Researcher: The target is an antibiotic biosynthesis monooxygenase from Euryarchaeota, possibly just one domain.

Target sequence: MGEDTIFSIGEWTVTPGKEKVFLEKWRDFSQWSLNHINGGRWVYVVQDRERPNKFISFGIWESAEDYAAWRHSTKFKSAFAEFGNLCDKVEYSTSTEVLHRYR

Starting binder: QSAREELVRRRIRIIRYLLENPENYVVDVVDGDDEEVDEEEARERFMRAMEELLRFLEELLRALEEQ

The predicted pose of the binder on its target:
Amino acid sequence: MGEDTIFSIGEWTVTPGKEKVFLEKWRDFSQWSLNHINGGRWVYVVQDRERPNKFISFGIWESAEDYAAWRHSTKFKSAFAEFGNLCDKVEYSTSTEVLHRYR
Amino acid sequence: QSAREELVRRRIRIIRYLLENPENYVVDVVDGDDEEVDEEEARERFMRAMEELLRFLEELLRALEEQ
Repeated sequence: MGEDTIFSIGEWTVTPGKEKVFLEKWRDFSQWSLNHINGGRWVYVVQDRERPNKFISFGIWESAEDYAAWRHSTKFKSAFAEFGNLCDKVEYSTSTEVLHRYR
Repeated sequence: QSAREELVRRRIRIIRYLLENPENYVVDVVDGDDEEVDEEEARERFMRAMEELLRFLEELLRALEEQ
């Protein structure tokens, strides 16, 4: 299934002071996603120690079809809007697309 | 040269920097198993995941360059 694998990387510049809320919502959304999307293996986020509002997220999905269904779901759209409200900048992309948002 | 190739190259640089400088980051994990894992094991799993992702990206870049 390596050929159908989708990997995702997000770069998040969180509005200073909102890092905790961002992590809580990111964790909730990621757990929901892994529980409801076949082919999701893991999701990680790392936080820069020197710039604590800078995060990088990583995910790998073994089914492009299931990823696409998730990507276009109401849950994804709601979550991405919430992340956009918590961040000054978002650049999220997969092996097939790029999504970004400025505030 | 293409926008996709440049994006892939940038991601490779990000992951390599992270693998070479793991102490600059705090790892927070969402794993599908919800099993308790200590922080050192979580970091080790993350590093292996990043090495796997790096290999995927390097193969993807080679394929893009051959088109």

What is the site like?

Modeller: It is a sheet with an exposed edge. The binder's strand pairs with target V43, V45 and Q47, while its two helices cover a hydrophobic face including target F7, I9, Y44 and F58. Every structure and binding outcome here is a computer prediction, not a measurement.

Researcher: Do the binder mutations E to Q at position 23, N to W at 24, V to W at 30 and G to V at 32 weaken or strengthen binding?

Modeller: They weaken it, as predicted. W30 reaches target L34 and W70, and V32 bonds to target R41's backbone. But position 24 loses its backbone bond to target R49, and the bond to target Q47 shifts from V26 to Y25. The strand may be slipping out of register.

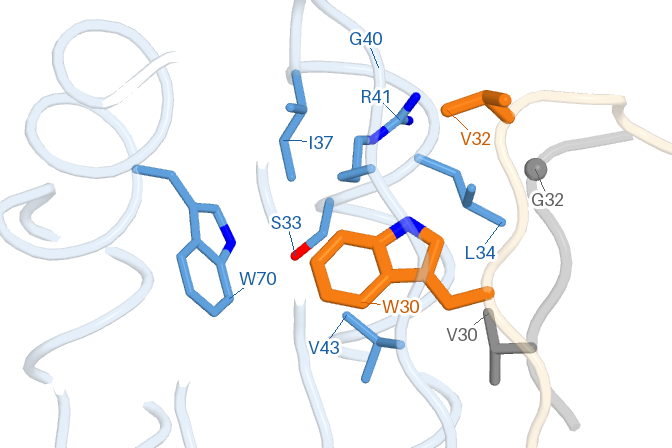
V30W and G32V near target L34, R41 and W70, with old side chains gray, new ones orange and target residues blue. These views use one predicted model apiece and draw its polar contacts as dashes; the text counts only contacts that most of the models share.

Researcher: Is the variant with Y to W at 25 and V to Q at 27 a stronger binder?

Modeller: No, predicted binding is about the same. On the strand, W25 keeps target V46 but loses target D48, and position 27 only grazes the target either way. The starting design remains the parent.

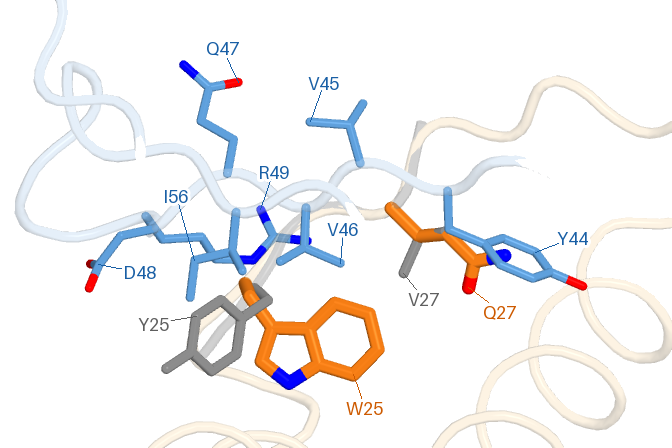
Y25W and V27Q beside target Y44, V46 and D48.

Researcher: What are R to S at 11, I to S at 15, D to N at 31 and F to D at 46 likely to do?

Modeller: Likely diminish binding greatly. In the first helix, the serines largely give up target I9, S93 and F58. In the second, D46 abandons target Y44, V46 and F58. Loop residue N31 gains target W42, but replacing so much hydrophobic cover with small polar groups probably outweighs that.

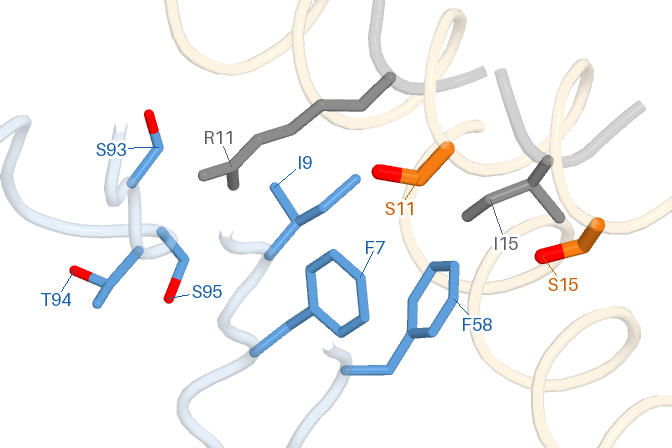
R11S and I15S near target I9, F58 and S93.

Researcher: Does L to E at 7 weaken or strengthen binding?

Modeller: Neither; the prediction is steady. Both side chains only brush target S93 from the first helix, so a charge seems tolerable at this margin. The parent stays.

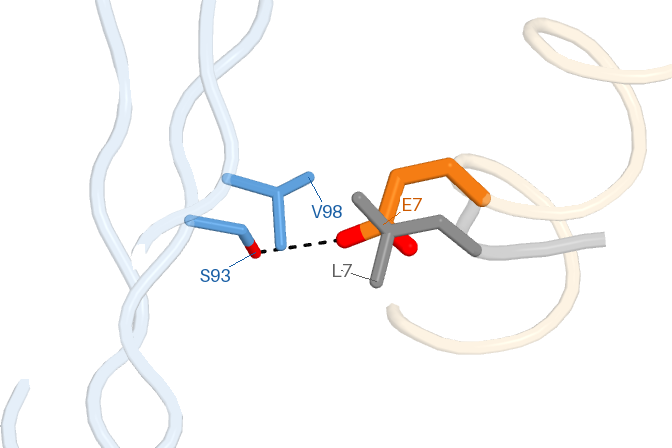
L7E near target S93 and V98.

Researcher: Does combining I to V at 14, V to A at 27, F to W at 46 and L to F at 57 make a stronger binder?

Modeller: No, a weaker one in the model. F57 adds target I9 to its contact with target F7, but W46 and I15 both lose target F58. Larger rings may hold the helices off the sheet, though no mutation is isolated.

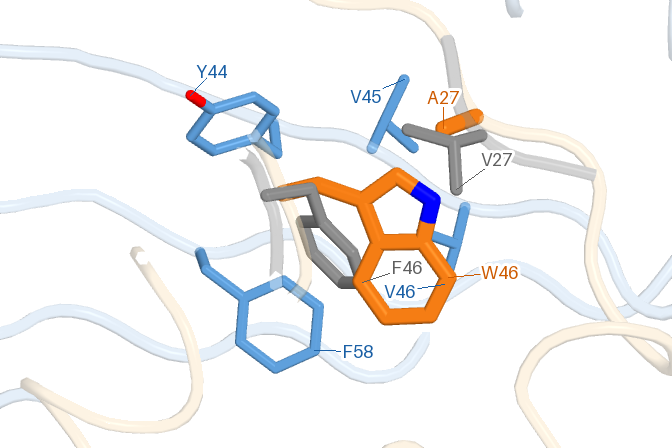
F46W and V27A beside target Y44, V46 and F58.

Researcher: What are N to R at 24 and R to G at 45 likely to do?

Modeller: Likely enhance binding, and this becomes the parent. R24 keeps the backbone bond to target R49 and adds salt bridges to target D48 and E50. Position 45, in the second helix, hardly meets the target before or after. Charge pairing is the plausible cause, although the mutations come together.

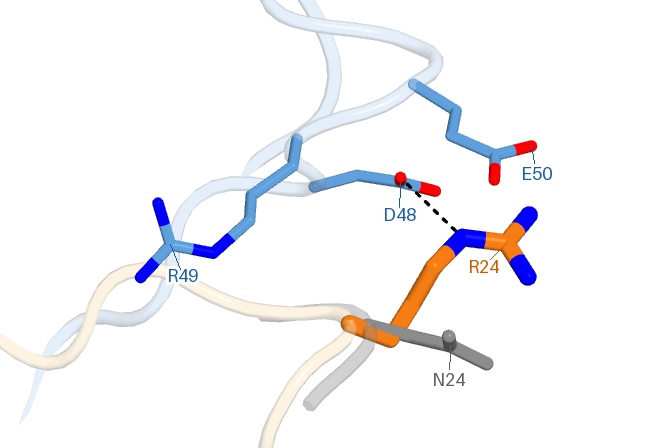
N24R beside target D48, R49 and E50.

Researcher: Does L to M at 53 weaken or strengthen binding?

Modeller: Neither, by prediction, so the parent stays. Methionine keeps the second helix's contacts with target F7, I9 and F58 and extends to target W42 and I60. Leucine apparently fills this hydrophobic space well enough.

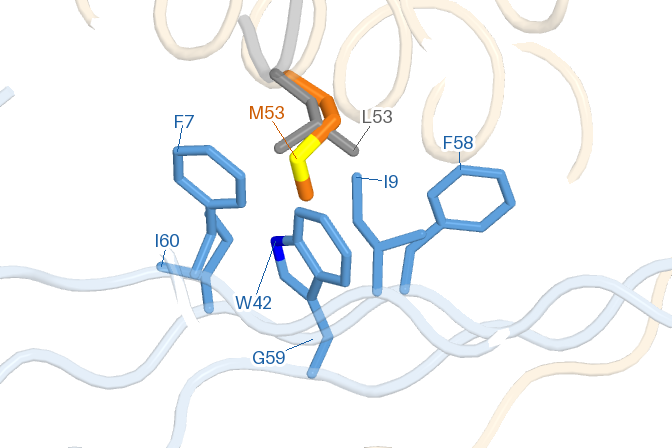
L53M among target F7, I9, W42, F58 and I60.

Researcher: Is the variant with F to H at 56 stronger?

Modeller: No, it is expected to bind more weakly. Phenylalanine, on the second helix, lies against target T5, F7 and I60, whereas histidine keeps only F7. A smaller, more polar ring probably covers this greasy patch poorly.

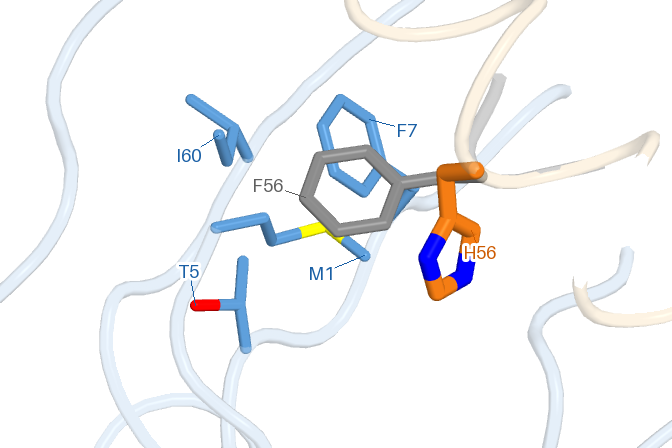
F56H near target T5, F7 and I60.

Researcher: What are R to E at 11 and L to I at 64 likely to do?

Modeller: Likely diminish binding. Glutamate keeps target I9 and S93, but loses arginine's salt bridge to target E11 and its bond to target E91's backbone. I64, late in the second helix, lets go of target V98 and L99. Either an acid among acids or the lost packing could be responsible.

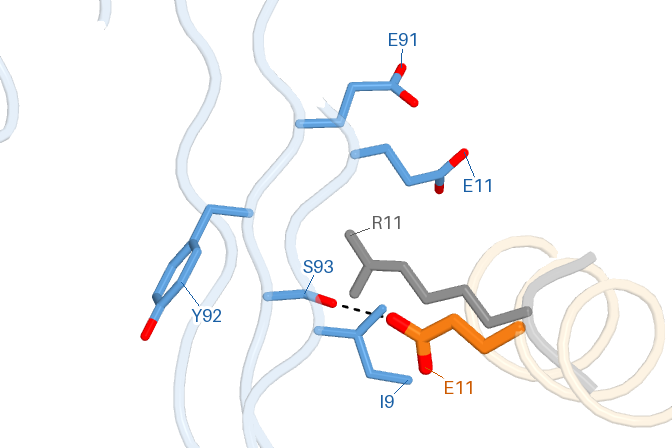
R11E near target I9, E11, E91 and S93.

Researcher: Do R to I at 11, R to N at 24, D to Y at 28 and V to A at 30 weaken or strengthen binding?

Modeller: Neither; modelled binding holds steady, and so does the parent. Positions 11, 24 and 28 all lose salt bridges. However, I11 rests on target F7 and I9, Y28 meets target L23 and hydrogen-bonds to target Q47, and A30 preserves the strand pairing. Gains may be offsetting losses.

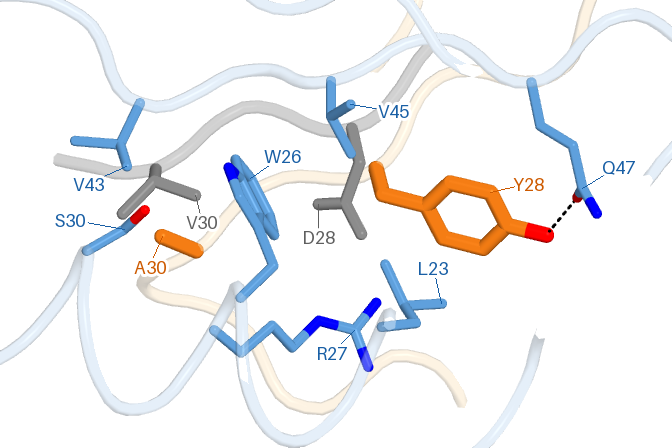
D28Y and V30A near target L23, W26, R27 and Q47.

Researcher: Is the variant with R to A at 4, L to I at 18, D to L at 31 and G to P at 32 stronger?

Modeller: Yes, it is predicted to be stronger and becomes the parent. In the loop after the strand, L31 settles against target W42 and bonds through its backbone to target Q31, while P32 meets target R41. A4 trades target V98 for target Y102, and I18 loosens from target F58. A stiffer, more hydrophobic loop may help, but the credit can't be assigned.

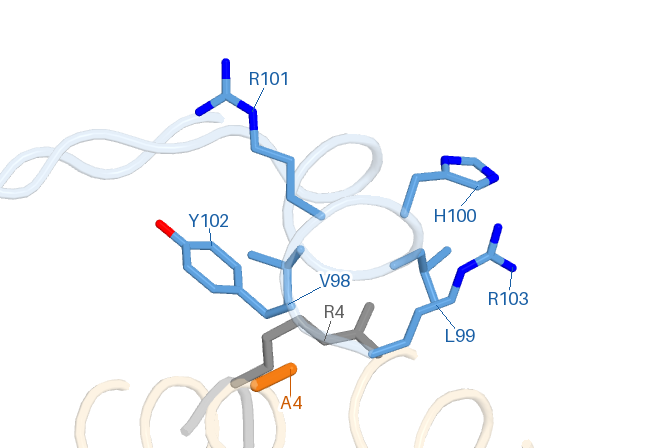
R4A near target V98 and Y102.

Researcher: What are I to A at 18, D to A at 34, L to M at 57 and L to S at 64 likely to do?

Modeller: Likely diminish binding. A18 loses touch with the target, and A34 drops the loop's hydrogen bonds to target Q31 and N35. M57 loses target F7, and S64 loses target L99. The losses are scattered and may add up.

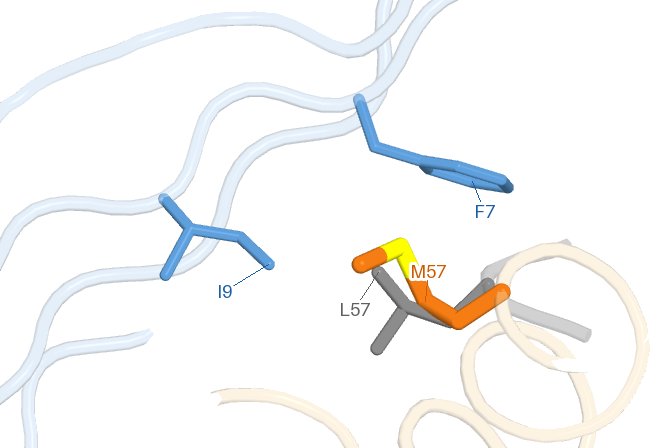
L57M beside target F7 and I9.

Researcher: Do E to R at 23, L to F at 31, D to N at 34 and Q to D at 67 weaken or strengthen binding?

Modeller: The prediction says weaken. R23 keeps its backbone bond to target R49, and F31 reaches further, to target S33, L34 and V43. But N34 and D67 disengage, P32 leaves target R41, and D33 loses target N35. The larger ring may rearrange the loop at its neighbors' expense.

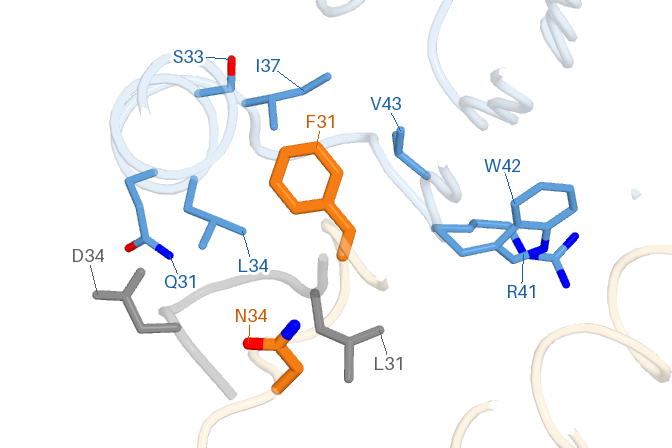
L31F and D34N near target Q31, L34, W42 and V43.

Researcher: Is the variant with V to R at 26 stronger?

Modeller: Yes, computed binding is stronger, making this the parent. The strand's backbone bond to target Q47 persists, while valine's contact with target R49 disappears. Far away, Q67 gains a bond to target L99's backbone. The local contacts don't explain the improvement.

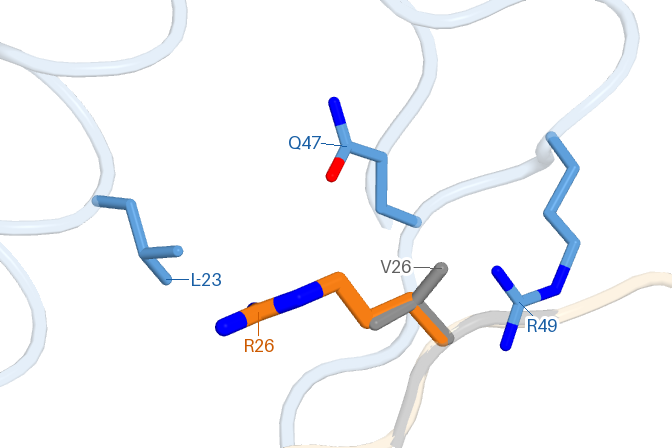
V26R near target L23, Q47 and R49.

Researcher: What are L to I at 7 and R to F at 26 likely to do?

Modeller: Likely diminish binding. I7 finds target Y102, and F26 leans on target Q47 and R49, yet R11, L57 and L60 each lose a contact. Like valine, phenylalanine touches target R49 in a design that trails the parent, though position 7 clouds the comparison.

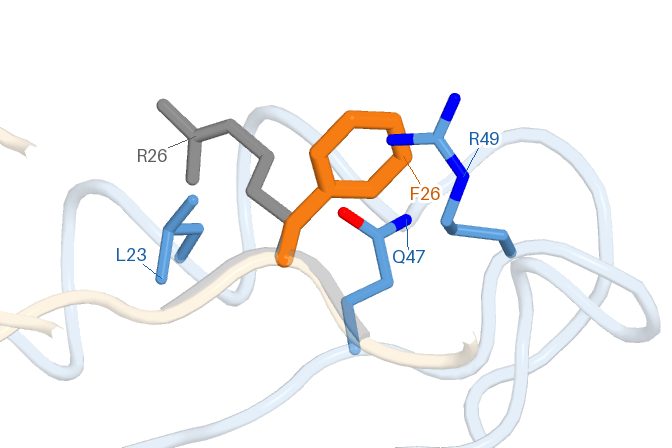
R26F near target L23, Q47 and R49.

Researcher: Do I to Q at 14 and L to A at 31 weaken or strengthen binding?

Modeller: They weaken predicted binding sharply. Position 14, in the first helix, stays marginal. A31 loses target W42 and the bond to target Q31, and its neighbors release target R41 and N35. Leucine may anchor the whole loop, although a polar residue at 14 could also unsettle the binder's fold.

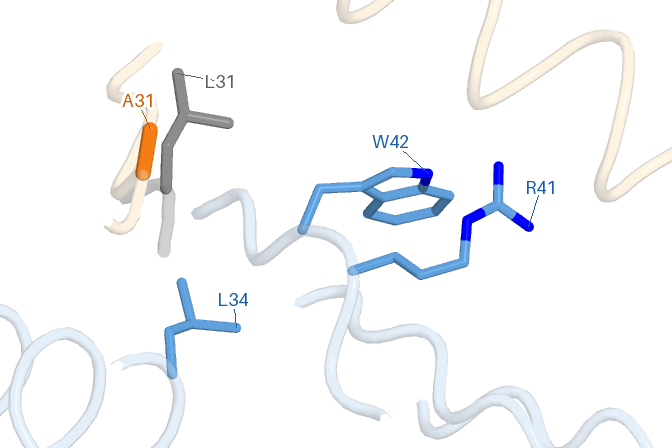
L31A near target L34, R41 and W42.

Researcher: Is the variant with I to V at 15 and F to L at 46 stronger?

Modeller: No, it is predicted to bind about as well, so the parent stays. Both positions retreat from target F58, but I18 takes up that contact, and L46 still covers target Y44 and V46. Smaller hydrophobic residues seem adequate here, perhaps because a neighbor compensates.

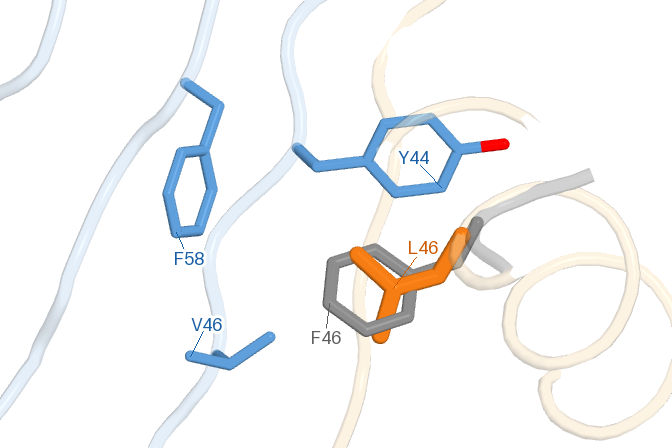
F46L beside target Y44, V46 and F58.

Researcher: Which design is best overall?

Modeller: The parent from the round that puts arginine at 26. It carries A4, I18, R24, R26, L31, P32 and G45, and its predicted binding is far better than the starting design's, with a confidently modelled interface.

Final binder: QSAAEELVRRRIRIIRYILENPERYRVDVVLPDDEEVDEEEAREGFMRAMEELLRFLEELLRALEEQ

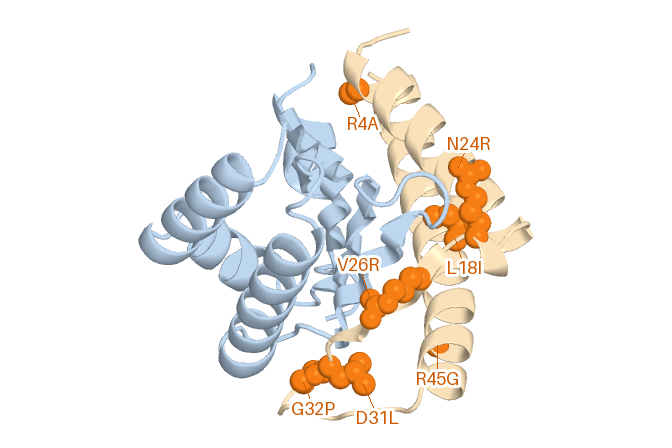
The final complex, with the target pale blue, the binder pale orange and side chains that differ from the start as orange spheres.

Researcher: So what does this target want from a binder?

Modeller: The predictions favor a strand whose backbone at 26, 28 and 30 pairs with target Q47, V45 and V43. They favor hydrophobic side chains at binder positions 15, 46, 53, 56 and 57 over the sheet, and leucines at 60 and 64 against target V98 and L99. Leucine or methionine suits 53, and phenylalanine beats histidine at 56.

Around that core, they favor arginines at 11 and 24 facing target acids, though both can be replaced alongside other changes, and arginine at 26 for unclear reasons. In the loop, they favor leucine at 31 against target W42, followed by proline, with aspartate at 34 bonding to target N35.

They argue against small polar residues over the hydrophobic face, an acid at 11, and alanine or phenylalanine at 31, although those lessons come from combined mutations. Bulk for its own sake is also best avoided, since larger side chains often touch more of the target without improving predicted binding.